Researcher: The target is an ArsR family transcriptional regulator from Gammaproteobacteria, with this sequence: MIEVQMNKDTATKVFESLSSGIRLDVWRLLVKAGLEGMVAGQLASELDIAPNTLSFHLKAMLHAGLISVEQEGRFLRYRGNIPLMLELIGYLTEECCSGHPEQCLDMRGTANCAPEVLPPLTSCNKEGCSS

The starting binder is a nanobody, numbered sequentially along its chain: QVQLQESGGGLVQPGGSLRLSCAASGRTSSIFAASWFRQAPGKEREFVAVANLKDGSTFYADSVQGRFTVSRDDAKNTVYLQMNSLKPEDTAVYYCAIDALDDDGEWLLYWGQGTQVTVSS

Here is the predicted structure of the unmutated complex.
Amino acid sequence: MIEVQMNKDTATKVFESLSSGIRLDVWRLLVKAGLEGMVAGQLASELDIAPNTLSFHLKAMLHAGLISVEQEGRFLRYRGNIPLMLELIGYLTEECCSGHPEQCLDMRGTANCAPEVLPPLTSCNKEGCSS
Amino acid sequence: QVQLQESGGGLVQPGGSLRLSCAASGRTSSIFAASWFRQAPGKEREFVAVANLKDGSTFYADSVQGRFTVSRDDAKNTVYLQMNSLKPEDTAVYYCAIDALDDDGEWLLYWGQGTQVTVSS
Repeated sequence: MIEVQMNKDTATKVFESLSSGIRLDVWRLLVKAGLEGMVAGQLASELDIAPNTLSFHLKAMLHAGLISVEQEGRFLRYRGNIPLMLELIGYLTEECCSGHPEQCLDMRGTANCAPEVLPPLTSCNKEGCSS
Repeated sequence: QVQLQESGGGLVQPGGSLRLSCAASGRTSSIFAASWFRQAPGKEREFVAVANLKDGSTFYADSVQGRFTVSRDDAKNTVYLQMNSLKPEDTAVYYCAIDALDDDGEWLLYWGQGTQVTVSS
């Protein structure tokens, strides 16, 4: 249950962190990996990025709350904070179309993503209308 | 293998300063990044600072930006965290974390034992 709404300050920090090509690539790989996530070495290999550069970016993303890390012995496993991103999407599209999101159906059809990740079509604030 | 020895913690009054040290020994030539984390009682470990040891870039948590500085002494294989203008909320066990590659190119992480920093009147 989300009891604190996404706000401008949190959203700004997320955008600042994602304003890097490398960090966008990391984010997209971790989203693709889903709940399993990826270890740091896998990320470096997939992105063909020097480990020192990637370590710097991973720590910045960790601080921004975009990713989490779990210690597996000597290795670190990173996962994307997908709930935070969904909250951000909700924040950005809140009160769409003057509170009439059904008027945007054609625009939703141009989205290249599953309907489950799009904001709901009903005009609700954040309490219990999605999730 | 990399072995880490942390030091420099202690009790300090608000507004004071401390310098933490993280001395590395063993296979230090494969080290490529150093970070500081901290953990207050009852809280999860949180990021404090990172240094890219190849190019010198640094990044700091918002809560310590402008007050804490990471530096290093390559001759001693030691990384420092200079903590100025300390506040009670900085009270925590501070951990050094070192990223290194092994002989097979595997990315490994080494943690220090932690050093207590207490900021109180």

How does it sit?

Modeller: It lies along the target's helical stretch from P51 to H63. The binder's F32, in CDR1, meets target P51 and N52. Its V50, S57 and F59, in CDR2, gather around target F56, while framework F37 and F47 lie against K59. In CDR3, D99 pairs with K59, W107 covers a patch including A40, P51 and L54, and L108 and L109 reach the target's loop and strand at R74 to L76. These structures and all the outcomes come from prediction, with no binding measured.

Researcher: What happens in the first trial, with K54I and L109E?

Modeller: Predicted affinity is higher, and both replacements are carried forward. In CDR3, E109 keeps leucine's backbone hydrogen bond to target R74 and its packing on L76, and adds a salt bridge to K59. In CDR2, I54 rests on target N52 much as lysine does. The new charge pair is the likelier explanation, though neither replacement is tested alone.

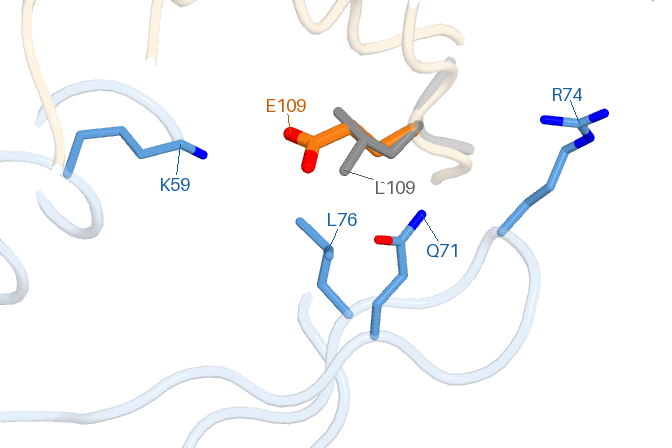
L109E with target K59, Q71, R74 and L76, showing the old side chain in gray, the new one in orange and target residues in blue. Dashes in these pictures mark polar contacts in a single prediction; the text goes by what most predictions agree on, which may be fewer bonds.

Researcher: How about F32L with E106W?

Modeller: Computed binding goes down sharply, and no reliable pose emerges. In the best design so far, F32 lies on target P51 and N52, while E106 in CDR3 only grazes F75. Without a pose, I cannot say which change is responsible.

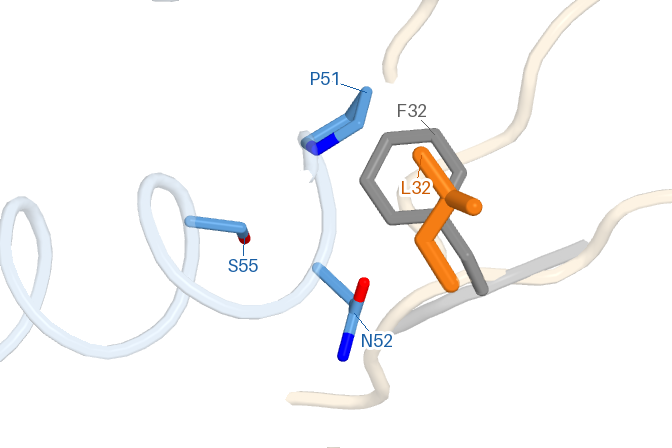
F32L with target P51, N52 and S55.

Researcher: And V50F with I54T, both in CDR2?

Modeller: That variant is predicted to bind much more weakly. V50 sits against target F56 and K59, whereas phenylalanine touches S55 and F56. T54 hydrogen-bonds to target N52, and the binder's D102 gains a salt bridge to R74. However, binder S57 leaves F56, F59 leaves H63, and D62 loses its salt bridge to K13. The larger ring may shift the binder off its seat, although threonine could contribute.

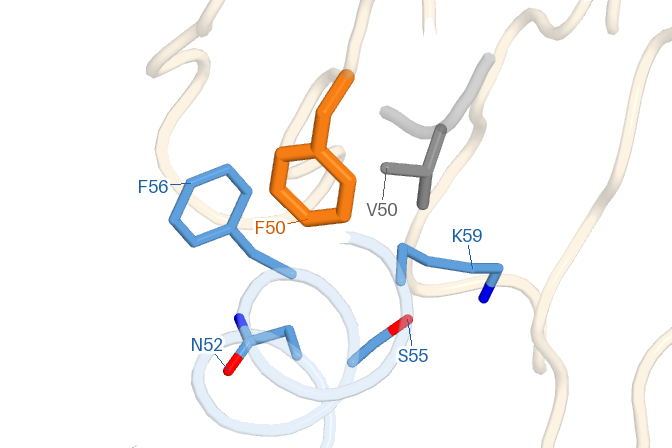
V50F with target N52, S55, F56 and K59.

Researcher: What does E106W do alone?

Modeller: Predicted affinity is about the same, so it is not kept. Tryptophan lies against target F75, which glutamate hardly reaches, but the added aromatic contact brings no clear benefit here.

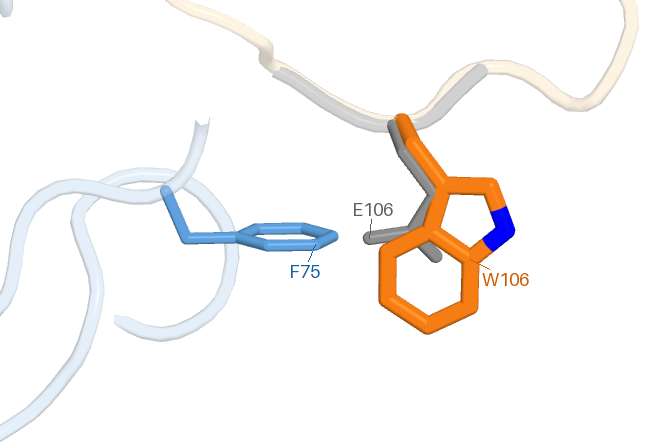
E106W with target F75.

Researcher: What about I54D, S57V, F59V and W107L together?

Modeller: Predicted affinity is far lower, with no dependable pose. The original residues at 54 and 57 touch target N52 and F56. Binder F59 spans F56, A60 and H63, and W107 spreads from A40 to S55. Shrinking both aromatics plausibly removes too much buried surface, but the effects of these replacements cannot be separated.

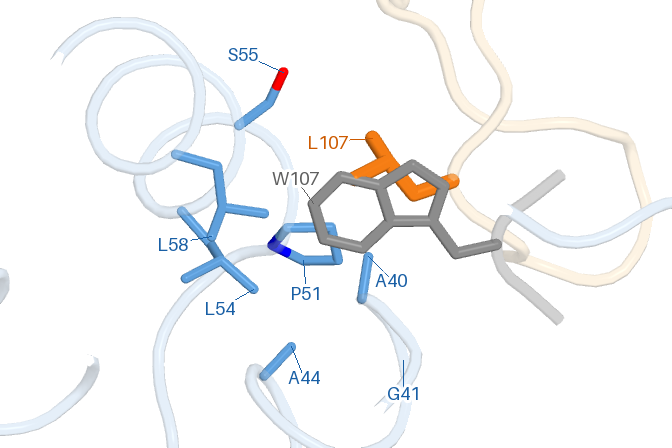
W107L with target A40, G41, A44, P51, L54, S55 and L58.

Researcher: And F32L by itself?

Modeller: Computed binding goes down a long way. Leucine still touches target P51 and N52, while framework W111 loses its packing on Q71. A flat ring may suit the proline better in this setting, but the contacts do little to explain so large a drop.

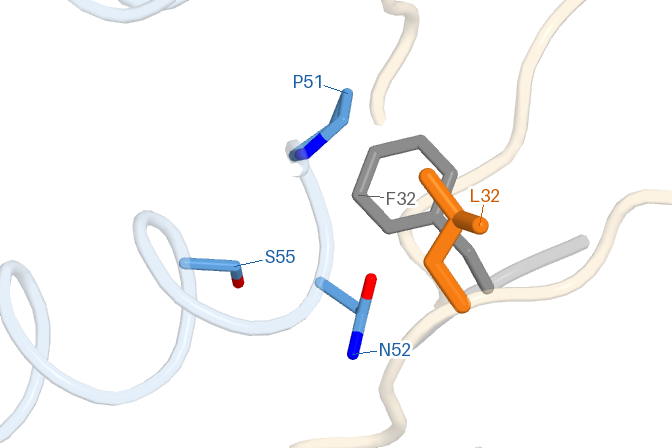
F32L with target P51, N52 and S55.

Researcher: Suppose F32L comes with A33S, I54K and E106W?

Modeller: The combination is predicted to bind more tightly, and all four are carried forward. In CDR1, S33 hydrogen-bonds to target S55, which alanine only brushes, and L32 reaches S55 as well as P51 and N52. The restored K54 stays on N52, and W106 lies on R74 and F75. The binder's N52 also gains contact with F56, and L101 with P51. Against that, binder F37 leaves K59, and D62 loses its K13 salt bridge and H63 packing while approaching the like-charged E16.

F32L with E106W fares badly in the earlier trial, so A33S, the return to lysine, or both appear to change what those replacements do. The serine's hydrogen bond is a plausible reason, but no variant isolates it.

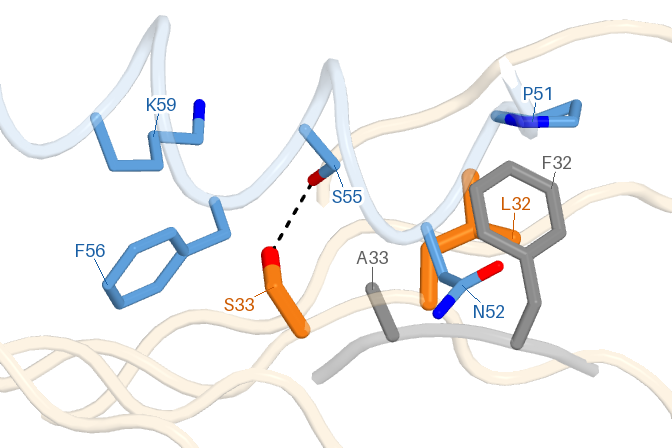
F32L and A33S with target P51, N52, S55, F56 and K59.

Researcher: From there, what do L32I and D102N give?

Modeller: Predicted affinity is lower. I32 keeps leucine's contacts with target P51, N52 and S55, and makes a backbone hydrogen bond to N52. In CDR3, D102 has a salt bridge to target R74, whereas neutral asparagine holds no lasting contact. Either the lost charge or the altered shape at 32 could matter.

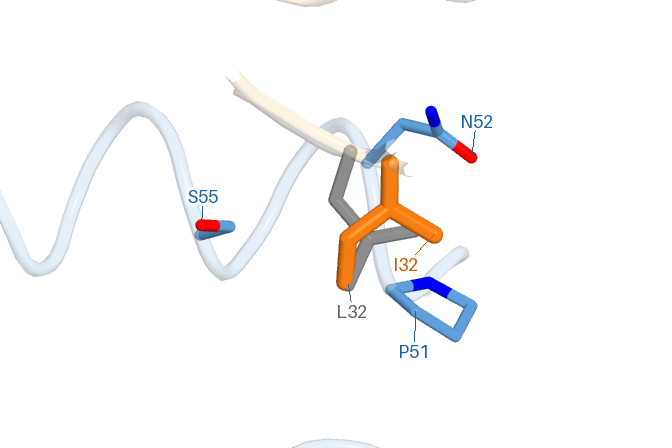
L32I with target P51, N52 and S55.

Researcher: And L32I with D102 left in place?

Modeller: Computed binding goes down steeply. I32 again hydrogen-bonds through its backbone to target N52, but no longer reaches S55, and framework F37 loses contact with L62. Isoleucine branches closer to the backbone than leucine, which may fit this spot poorly. Since it is costly alone, the previous drop cannot simply be assigned to the missing salt bridge.

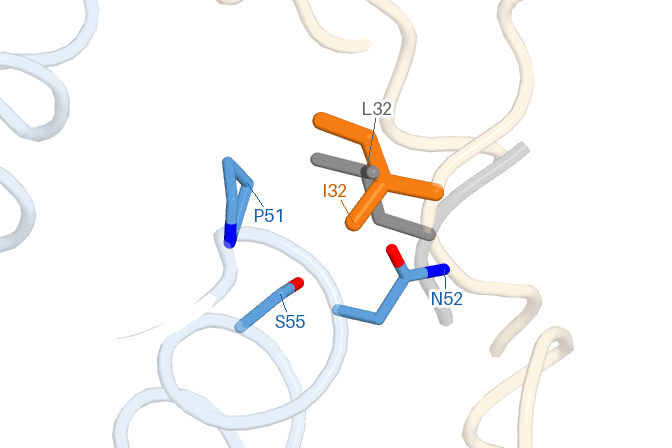
L32I with target P51, N52 and S55.

Researcher: What about I31Y, next door in CDR1?

Modeller: Predicted affinity is higher, making this the best design so far. I31 has no persistent target contact, while Y31 makes a backbone hydrogen bond to target N52. Binder D62 regains its packing on H63, and L101 loses its packing on P51. As the new bond involves backbone, tyrosine may help by adjusting how the loop sits.

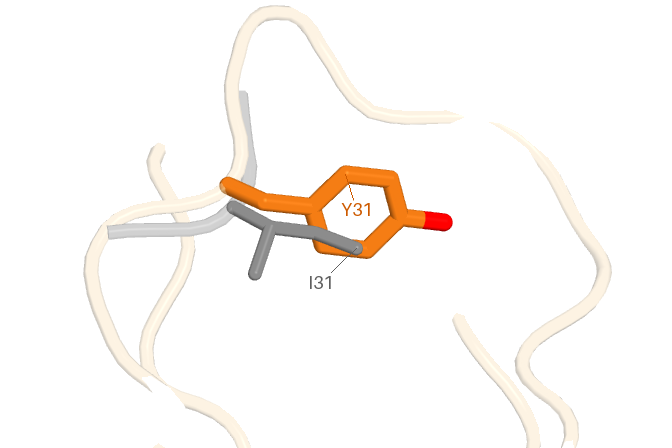
I31Y, with no target residue close enough to be drawn.

Researcher: How do S57L and D99I fare?

Modeller: The pair is predicted to bind more weakly. L57 stays on target F56, as serine does. D99 hydrogen-bonds to S55 and forms a salt bridge with K59, whereas isoleucine only packs against K59 and L76. Binder D104 gains a salt bridge to R74, but framework F37, F47 and A61 lose contacts with L62, K59 and H63, respectively. Removing a charged partner from the lysine is the likelier cost, though S57L may share in it.

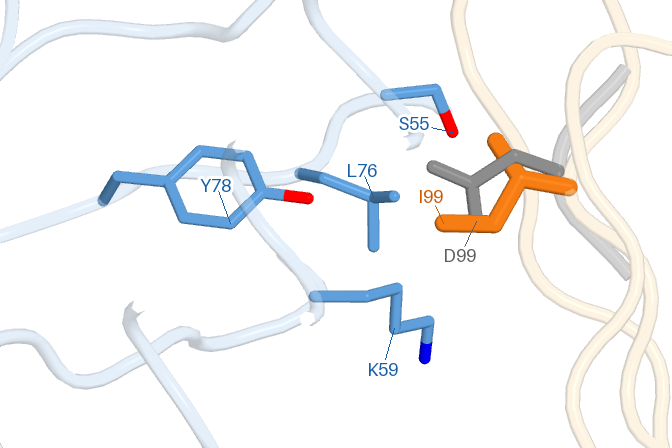
D99I with target S55, K59, L76 and Y78.

Researcher: What comes of Y31D, S35A, L53Y and W107I?

Modeller: Computed binding goes down greatly, and the pose is too uncertain to read. Beforehand, Y31 has its backbone bond to target N52, S35 and L53 just skim K59 and N52, and W107 covers A40, P51, L54 and S55. Both variants that shrink W107 lack a reliable pose, which suggests its broad ring matters, but each carries other replacements.

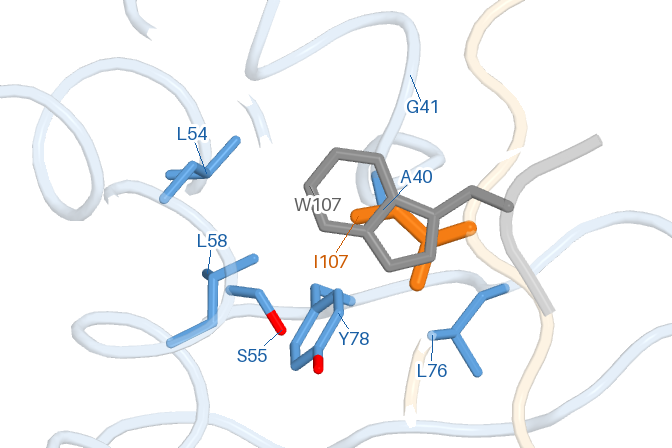
W107I, laid onto the earlier design's pose, with target A40, G41, L54, S55, L58, L76 and Y78.

Researcher: And V50I with D104E?

Modeller: Predicted affinity is much lower. I50 touches target F56 and K59 just as valine does, and neither acid at 104 holds a steady contact. Yet binder S33 loses packing on S55, F37 on L62 and F47 on K59. Together with the V50F variant, this hints at little spare room at 50, although neither replacement there is tested alone.

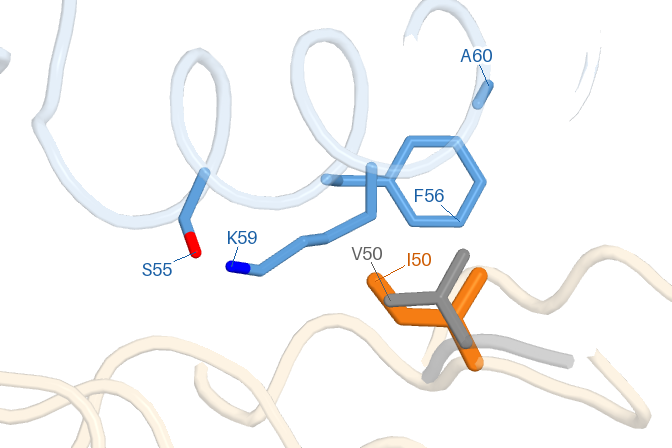
V50I with target S55, F56, K59 and A60.

Researcher: What do S33H and T58V do?

Modeller: This variant is predicted to bind far more weakly, and it has no trustworthy pose. S33 sits against target S55 and hydrogen-bonds to it, while T58 in CDR2 scarcely meets F56. Histidine may be too bulky for the serine's place, though I cannot rule out the valine.

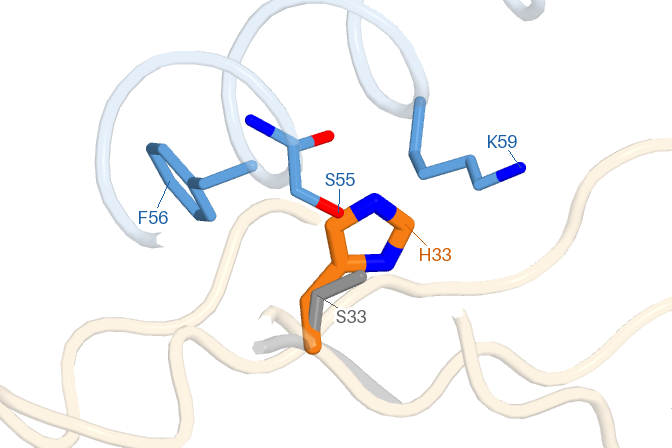
S33H, laid onto the earlier design's pose, with target S55, F56 and K59.

Researcher: What about S35Y with L101F?

Modeller: Computed binding goes down. Y35 packs against target K59 and hydrogen-bonds to it, and F101 lies on P51, where the smaller residues make only glancing contact. Binder V50 also reaches A60, while D62 loses packing on H63. The contacts look mostly favorable and do not explain the drop.

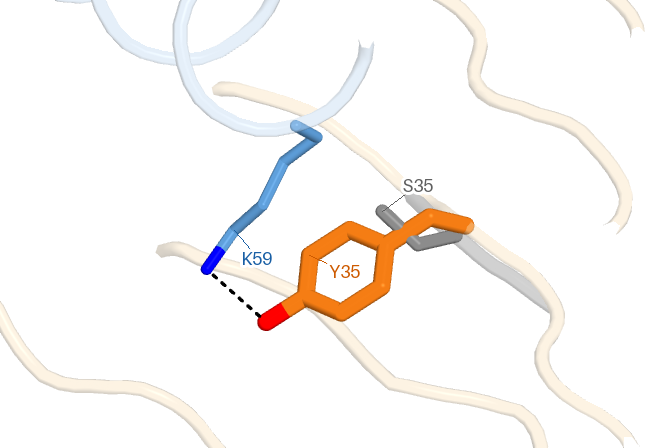
S35Y with target K59.

Researcher: And L108I in CDR3?

Modeller: Predicted affinity is essentially unchanged, so leucine stays. Both side chains rest on target R74, suggesting that this loop contact tolerates either shape.

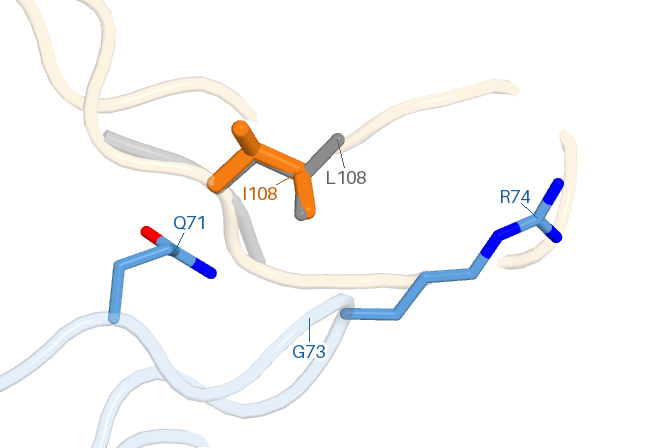
L108I with target Q71, G73 and R74.

Researcher: Which design is best overall?

Modeller: The one from the I31Y trial, which is predicted to bind much more tightly than the start and has a confidently modelled interface. It carries I31Y, F32L, A33S, E106W and L109E, with position 54 back to lysine.

Its sequence is: QVQLQESGGGLVQPGGSLRLSCAASGRTSSYLSASWFRQAPGKEREFVAVANLKDGSTFYADSVQGRFTVSRDDAKNTVYLQMNSLKPEDTAVYYCAIDALDDDGWWLEYWGQGTQVTVSS

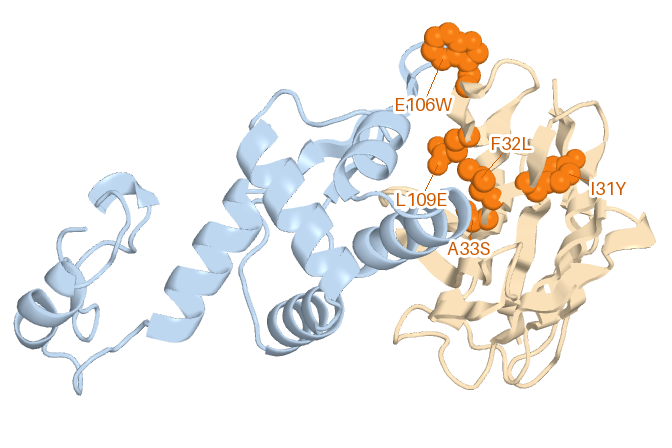
The whole final complex, with the target in pale blue, the binder in pale orange and side chains that differ from the start as orange spheres.

Researcher: So what does this target want from a binder?

Modeller: The predictions favor acidic partners for target K59, supplied by binder D99 and E109. Around target P51, N52 and S55, they favor tyrosine at 31, leucine at 32 and a small hydrogen-bonding serine at 33. That leucine is favored only in combination, as it arrives with S33, K54 and W106.

The favored designs also keep compact V50 against target F56, aromatic F47 and F59 along the helix toward H63, and the broad W107 ring over A40, P51, L54 and S55. At the target's R74 loop, W106 is accommodated, and leucine or isoleucine serves at 108.

The clearest thing to avoid is isoleucine at 32. With less certainty, because the replacements come in groups, the predictions discourage extra bulk at 33, 35, 50 and 101, smaller side chains at 59 and 107, and loss of the acid at 99. Added contacts alone are a poor guide, since several variants gain them while loosening others along the helix and are predicted to bind more weakly.